Engineer: The target is an Imm41 family immunity protein from Moraxellaceae: MVDIEYNECNEIFFGIDSFNYFLEEENLWNVEKYWKLEYFLIKLCANLEDEQVLHRELVANLYYLSFSINNLINSHKDTSDFYEIKNFNEDEADYCRDRLNYIMRILWGRIPFNSHDYMITSNPLIQKELNLSK

The starting minibinder is: NYSQEDYEQKDRLQFLMFKLARLKRLEAKSGGSDSSISSEISEVEKEILVLYNKIAENNGEEEARRVASP

A model of the two together, with the target as the first chain:
């Protein structure tokens, strides 16, 4: 069983201060909030490392999180769609999406969690933690 | 082995490795006939080589491989 409280996950994923809220409700790309989201997902990966079973609600929220981000990036790139993301940089968004997909592969157990993986240690908030522990 | 320039070089290399993978998928879909995709792949590969070698020189080959891994 996962020790993580569902209310905390929902607030981090979809709360008013979240990356997804700003993207969905403010049409605004805020990369600092993306790094905070990714930081939490990395911590979730560590907490779930040896779990064989996940709560269905957690899985559903993680699916929707990924689906929404991908769908909105695609909508912005679609010239026939009226949706536009403010402060958007295509290369940055593609990079963040690639990182998110990689982190989700770890979360689903397709790749083992490795705390020395550069994908993990390169997150700015993880970097800050590592530097403070020196 | 810690500096802002070092992190920026490593982050740029990782970014380019992902970009290269995306470009190669686009190249495969086009059957290799789109010269703008091929040109962009060539430019990305050149920058990857430069960054890889800089990181390997400053941090060792193992670190460069760690950064450049998928």
């Amino acid at each position: 069983m996962v020790d993580i409280e569902y209310n905390e996950c929902n607030e981090i994923f979809f709360g008013i201060d979240s990356f997804n809220y700003f993207l969905e409700e403010e049409n605004l790309w805020n990369v600092e909030k993306y790094w905070k989201l990714e930081y939490f997902l990395i911590k979730l990966c560590a907490n779930l490392e040896d779990e064989q079973v996940l709560h269905r609600e957690l899985v559903a929220n993680l699916y929707y999180l990924s689906f929404s981000i991908n769908n909105l990036i695609n909508s912005h790139k679609d010239t026939s769609d009226f949706y536009e993301i403010k402060n958007f940089n295509e290369d940055e968004a593609d990079y963040c999406r690639d990182r998110l997909n990689y982190i989700m592969r770890i979360l689903w157990g397709r790749i083992p969690f490795n705390s020395h993986d550069y994908m993990i240690t390169s997150n700015p908030l993880i970097q800050k933690e590592l530097n403070l522990s020196k | 082995n810690y500096s802002q320039e070092d992190y920026e070089q490593k982050d740029r290399l990782q970014f380019l490795m992902f970009k290269l993978a995306r470009l190669k998928r686009l190249e495969a879909k086009s059957g290799g006939s789109d010269s703008s995709i091929s040109s962009e792949i060539s430019e990305v590969e050149k920058e990857i080589l430069v960054l890889y070698n800089k990181i390997a020189e400053n941090n060792g080959e193992e670190e460069a491989r760690r950064v450049a891994s998928p």

Analyst: None of these binders has been made or assayed, so all structures and binding effects are predictions.

Engineer: Does E5A weaken the binder? Its Glu5, in helix 1, has no lasting contact with the target.

Analyst: Not weaker, just about equivalent in prediction. Alanine makes no steady contact either, and the starting sequence remains the working design.

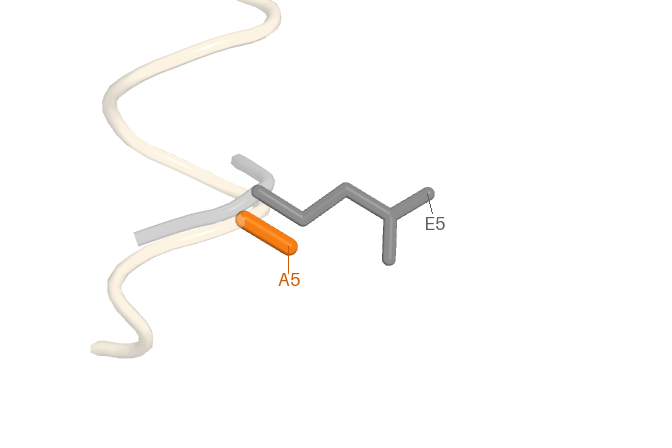
E5A, with the old side chain gray and the new one orange; target residues, blue in other close-ups, are too distant to draw. These views use one predicted model apiece and draw its polar contacts as dashes; the text counts only contacts that most of the models share.

Engineer: Is F15W likely to be harmful? The binder's Phe15, in helix 1, rests against target Asp91 and Tyr95.

Analyst: Yes, predicted to be harmful, so it is dropped. No reliable pose emerges; perhaps the larger ring fits poorly.

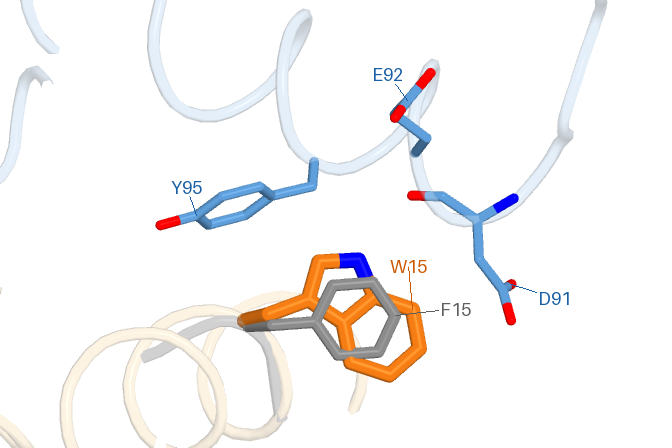
F15W overlaid on the earlier pose, beside target Asp91, Glu92 and Tyr95.

Engineer: Might Q14D bind more poorly? Gln14, in the same helix, hydrogen-bonds to target Tyr95 and Arg99 and contacts Tyr118 and Met119.

Analyst: Yes, far poorer binding is expected, so glutamine stays. The pose is uncertain, but aspartate may pay for burying a charge among those largely nonpolar side chains.

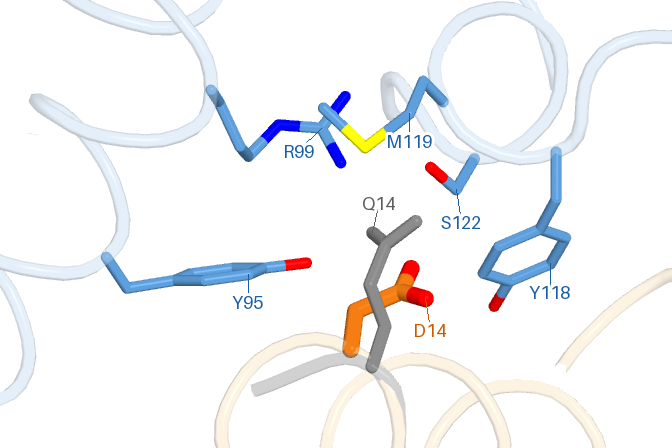
Q14D overlaid on the earlier pose, among target Tyr95, Arg99, Tyr118 and Met119.

Engineer: Would Y2L/F15Y/K19I hurt the binder's grip? Besides Phe15, it replaces loop residue Tyr2 and helix 1's Lys19, which graze target Asn131 and Asp91 respectively.

Analyst: Yes, it would greatly weaken predicted binding, and it is discarded. With three mutations and no dependable pose, the cause is unresolved.

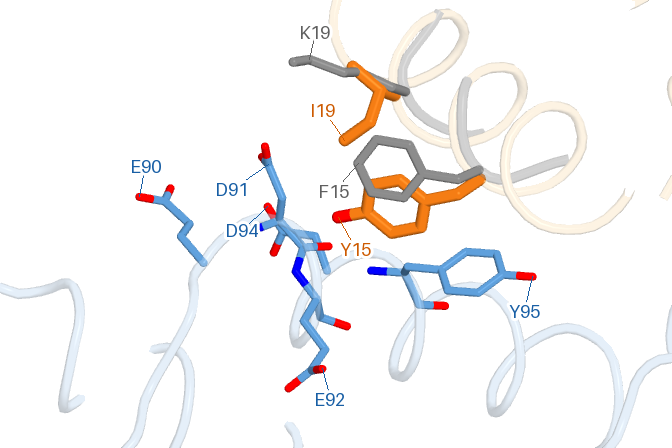
F15Y and K19I overlaid on the earlier pose, near target Asp91, Glu92 and Tyr95.

Engineer: Estimate whether Y2F/Y7A/K10Q improves, impairs or maintains binding. In helix 1, the binder's Tyr7 touches and hydrogen-bonds to target Gln127, while its Lys10 lies against target Tyr118.

Analyst: It is predicted to impair binding severely and is not kept. The placement is unclear. Losing the Tyr7 ring could matter, but that mutation is not isolated.

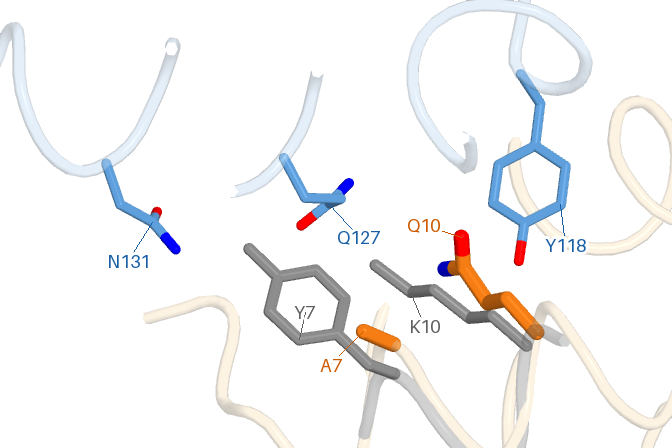
Y7A and K10Q with target Tyr118, Gln127 and Asn131.

Engineer: Would F15K, replacing the ring beside target Asp91 and Tyr95, be a step backward?

Analyst: Yes, modelled binding worsens, so phenylalanine stays. There is no trustworthy pose, but a positive charge near the target's acids is apparently not enough.

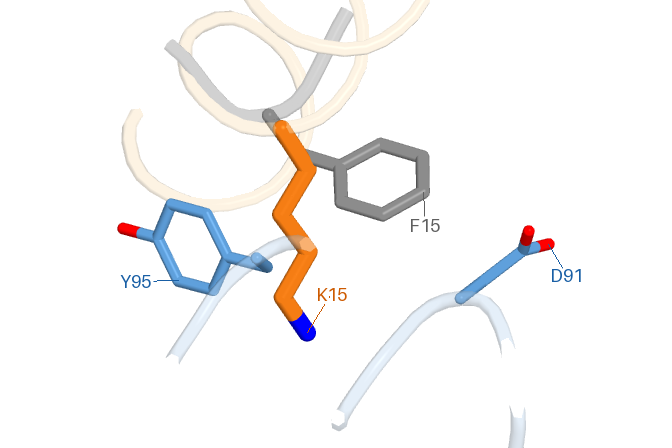
F15K with target Asp91 and Tyr95.

Engineer: Does K10Y/F15Y/R22A make a weaker binder? Along with Lys10 and Phe15, it changes helix 1's Arg22, which touches target Asp94 and forms a salt bridge with Asp98.

Analyst: Yes, a much weaker one by prediction, and it is set aside. Removing the salt bridge is a plausible cost, though the pose is unresolved and either tyrosine could contribute.

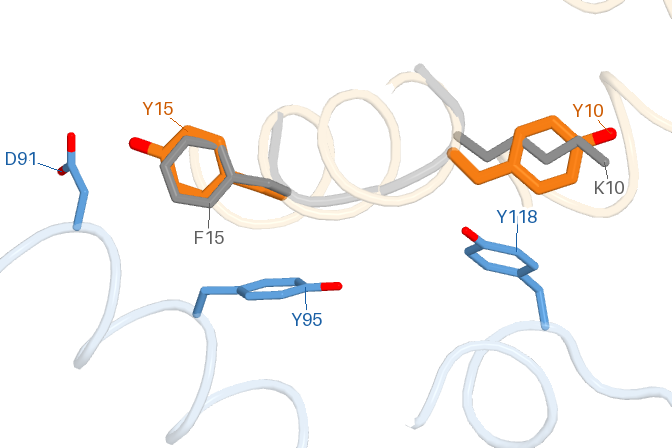
K10Y and F15Y overlaid on the earlier pose, with target Asp91, Tyr95 and Tyr118.

Engineer: Is R66S likely to do harm? The binder's Arg66, in helix 3, hydrogen-bonds to target Thr121 and the His116 backbone, and leans on Tyr118.

Analyst: Yes, harm is predicted, so arginine stays. The geometry is uncertain, but serine is probably too short to span those partners.

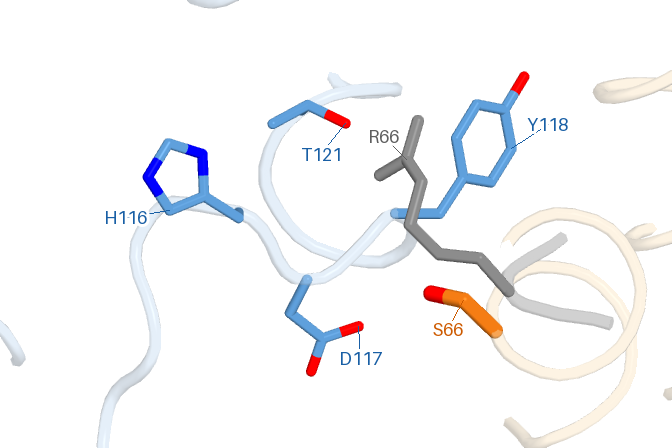
R66S with target His116, Tyr118 and Thr121.

Engineer: Might F15R bind more poorly? It also gives up the ring against target Asp91 and Tyr95.

Analyst: No, it is expected to bind better, and it becomes the working design. Arg15 keeps contact with target Tyr95 and adds a salt bridge to Glu92, although the binder's Lys10 loses its packing on target Tyr118 and its Asp11 loses a hydrogen bond there. Since lysine fares worse, arginine's reach and flat guanidinium group probably matter alongside its charge.

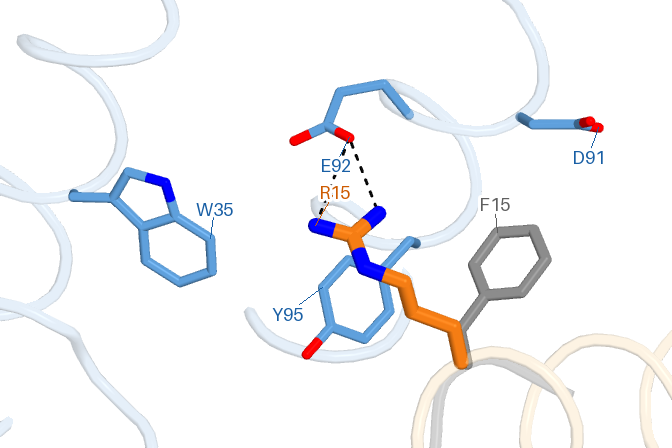
F15R with target Trp35, Asp91, Glu92 and Tyr95.

Engineer: Would Q14S/F18H/L26K, all in helix 1, hurt the grip? Gln14 now hydrogen-bonds to target Tyr95 and Arg99 and touches Tyr95 and Tyr118. Phe18 sits against target Tyr95, Asp98 and Met119, while Leu26 has no steady partner.

Analyst: No, it would improve the predicted grip, and all three carry forward. Ser14 keeps the bond to target Tyr95 and the Tyr118 contact, His18 keeps phenylalanine's neighbours, and Lys26 remains unengaged. The binder's Lys10 regains target Tyr118, while its Pro70 leaves target Met119. A compact serine may fit more easily, and histidine may suit the acidic Asp98, but this variant cannot divide the credit.

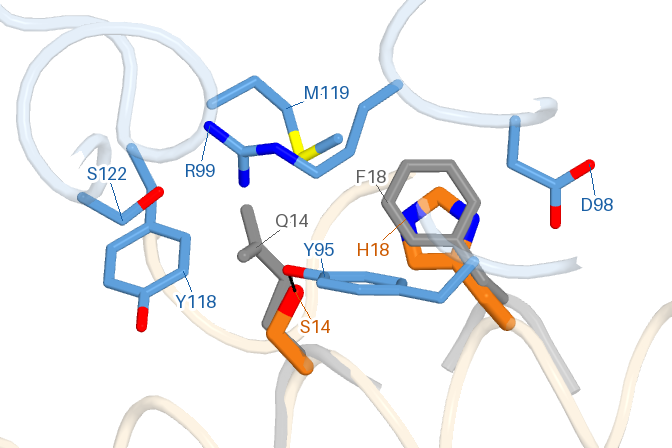
Q14S and F18H with target Tyr95, Asp98, Arg99, Tyr118 and Met119.

Engineer: Estimate the effect of N1Q. Asn1, in the binder's opening loop, makes no consistent target contact.

Analyst: It likely maintains predicted binding. Glutamine finds no regular partner either, and the working design is unchanged.

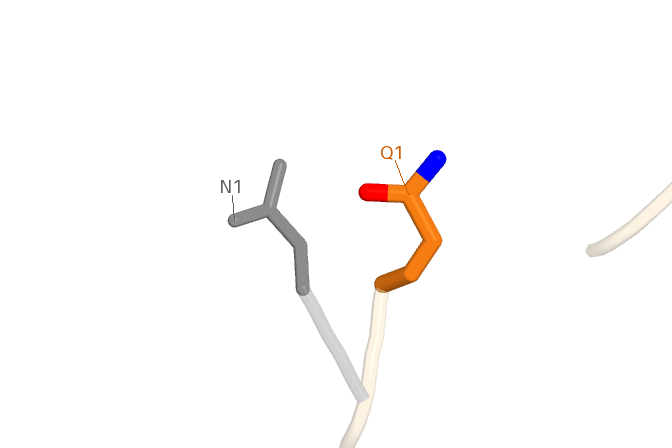
N1Q, with no target residue near enough to draw.

Engineer: Would Y7L/R15G/H18L be a step backward? The binder's Tyr7 now bonds to the target's Ser122 backbone and touches Gln127. Its Arg15 pairs with target Glu92 and shares Tyr95 with binder His18, which also meets target Asp98 and Met119.

Analyst: Yes, computed binding worsens sharply, and the variant is dropped. The pose shifts: Leu7 and Gly15 only brush the target, while Leu18 meets target Asp98, Arg99, Tyr102 and Met119. Some contacts appear elsewhere, but binder Arg25 approaches target Arg105. That repulsion, the lost salt bridge and the looser hold on Tyr95 may all contribute.

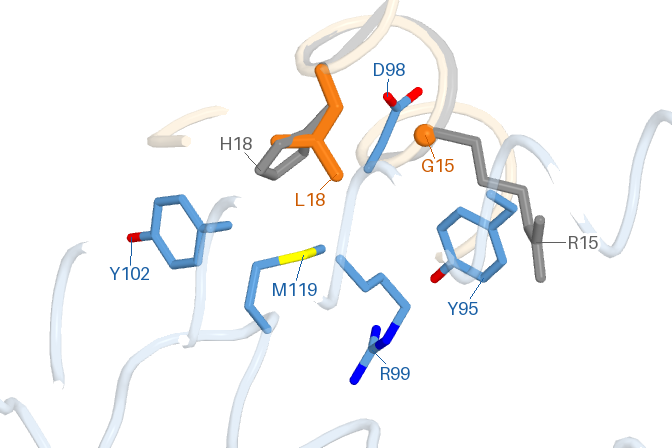
R15G and H18L, with the old binder overlaid on the new pose, near target Tyr95, Asp98, Tyr102 and Met119.

Engineer: Does K10Q/S14Q/K19Q weaken the binder? Its Lys10 has packing and a backbone hydrogen bond with target Tyr118, its Ser14 bonds to target Tyr95, and its Lys19 now forms a salt bridge with target Asp91.

Analyst: Yes, it is predicted to be far weaker and is not adopted. No clear pose emerges. Neutral glutamine cannot keep the salt bridge, though that may be only part of the cause.

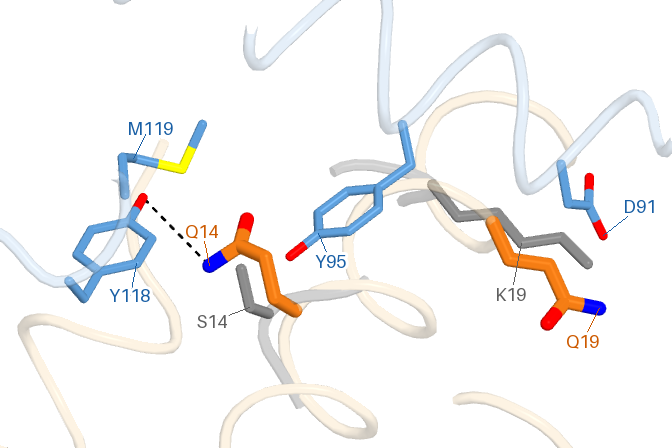
S14Q and K19Q with target Asp91, Tyr95, Tyr118 and Met119.

Engineer: Is Y7I/K10E/R66F likely to be harmful? The old residues hydrogen-bond along the target stretch from His116 to Ser122.

Analyst: Yes, very harmful in prediction, so the working design stands. Ile7 only skims target Gln127, Glu10 keeps lysine's contacts, and Phe66 rests on target His116, Asp117 and Tyr118. The hydrogen bonds lost at binder positions 7 and 66 are plausible causes, as is the charge reversal at 10.

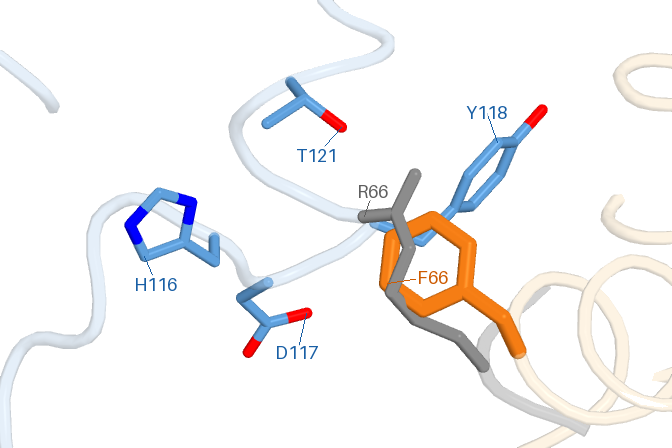
R66F with target His116, Asp117, Tyr118 and Thr121.

Engineer: Might S14Q alone bind more poorly? It restores glutamine where serine bonds to target Tyr95 and touches Tyr118.

Analyst: Yes, poorer binding is expected, so serine stays. Gln14 touches both tyrosines but lacks the hydrogen bond. Glutamine makes that bond in earlier designs, so serine's advantage may depend on the surrounding mutations.

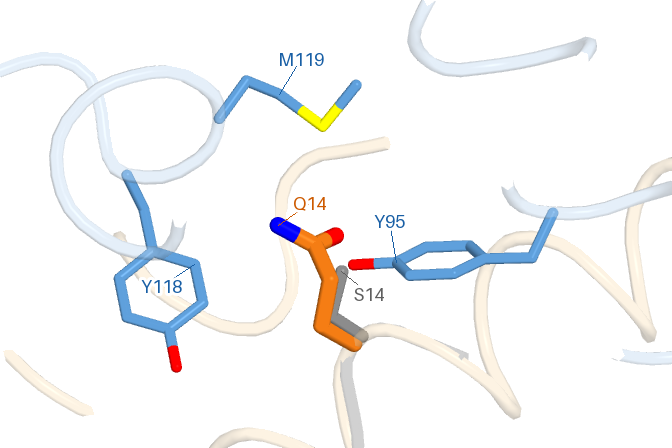
S14Q with target Tyr95, Tyr118 and Met119.

Engineer: Would K10M be a step backward? The binder's Lys10 lies against target Tyr118 and shares a backbone hydrogen bond with it.

Analyst: No, a predicted step forward, and it becomes the working design. Met10 makes the same contacts, so they do not explain the gain. Possibly an uncharged, flexible chain suits the aromatic ring better.

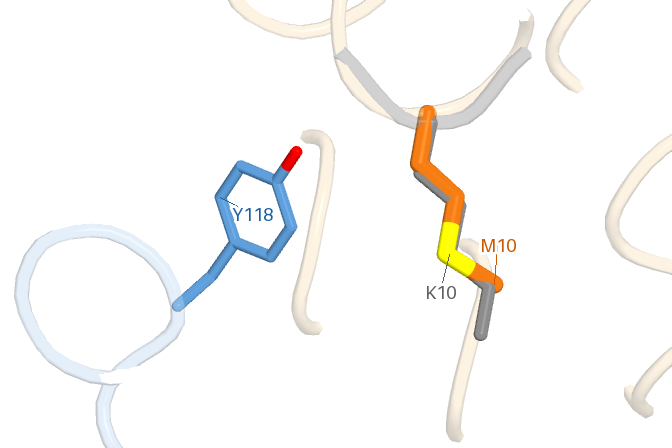
K10M with target Tyr118.

Engineer: Which design is best overall?

Analyst: The one carrying K10M/Q14S/F15R/F18H/L26K, predicted to bind far better than the start, with a confidently modelled interface: NYSQEDYEQMDRLSRLMHKLARLKRKEAKSGGSDSSISSEISEVEKEILVLYNKIAENNGEEEARRVASP

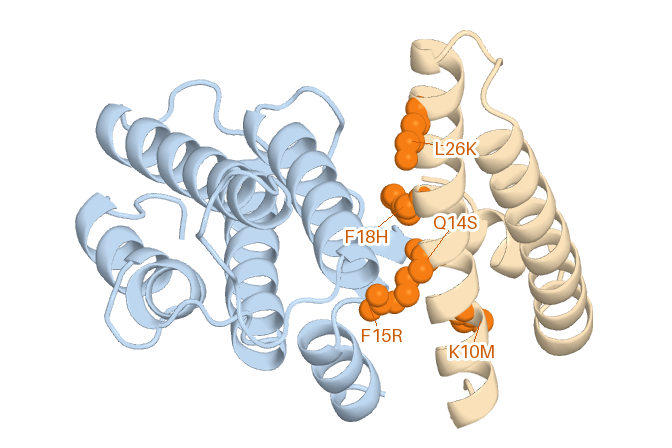
The final complex, with the target pale blue, the binder pale orange and the mutated side chains as orange spheres.

Engineer: What does this target want from a binder?

Analyst: The predictions favor covering target Tyr95 and Tyr118 while pairing with the nearby acids. Around Tyr95, they favor a small hydrogen-bonding serine at binder position 14, arginine at 15 and a ring at 18, though histidine's own contribution is unproven. The binder's Arg15, Lys19 and Arg22 supply positive charge for target Glu92, Asp91, and Asp94 with Asp98, respectively.

Around target Tyr118, they favor methionine at binder position 10, supported by the binder's Val67, the backbone hydrogen bond at Asp11 and the long, hydrogen-bonding Arg66. Binder Tyr7 extends the interface to target Gln127 and Asn131.

They disfavor aspartate at 14, tryptophan or lysine at 15, serine at 66, and combinations that strip away Tyr7 or the salt bridges. The mutations at binder positions 1 and 5, away from the interface, make little predicted difference.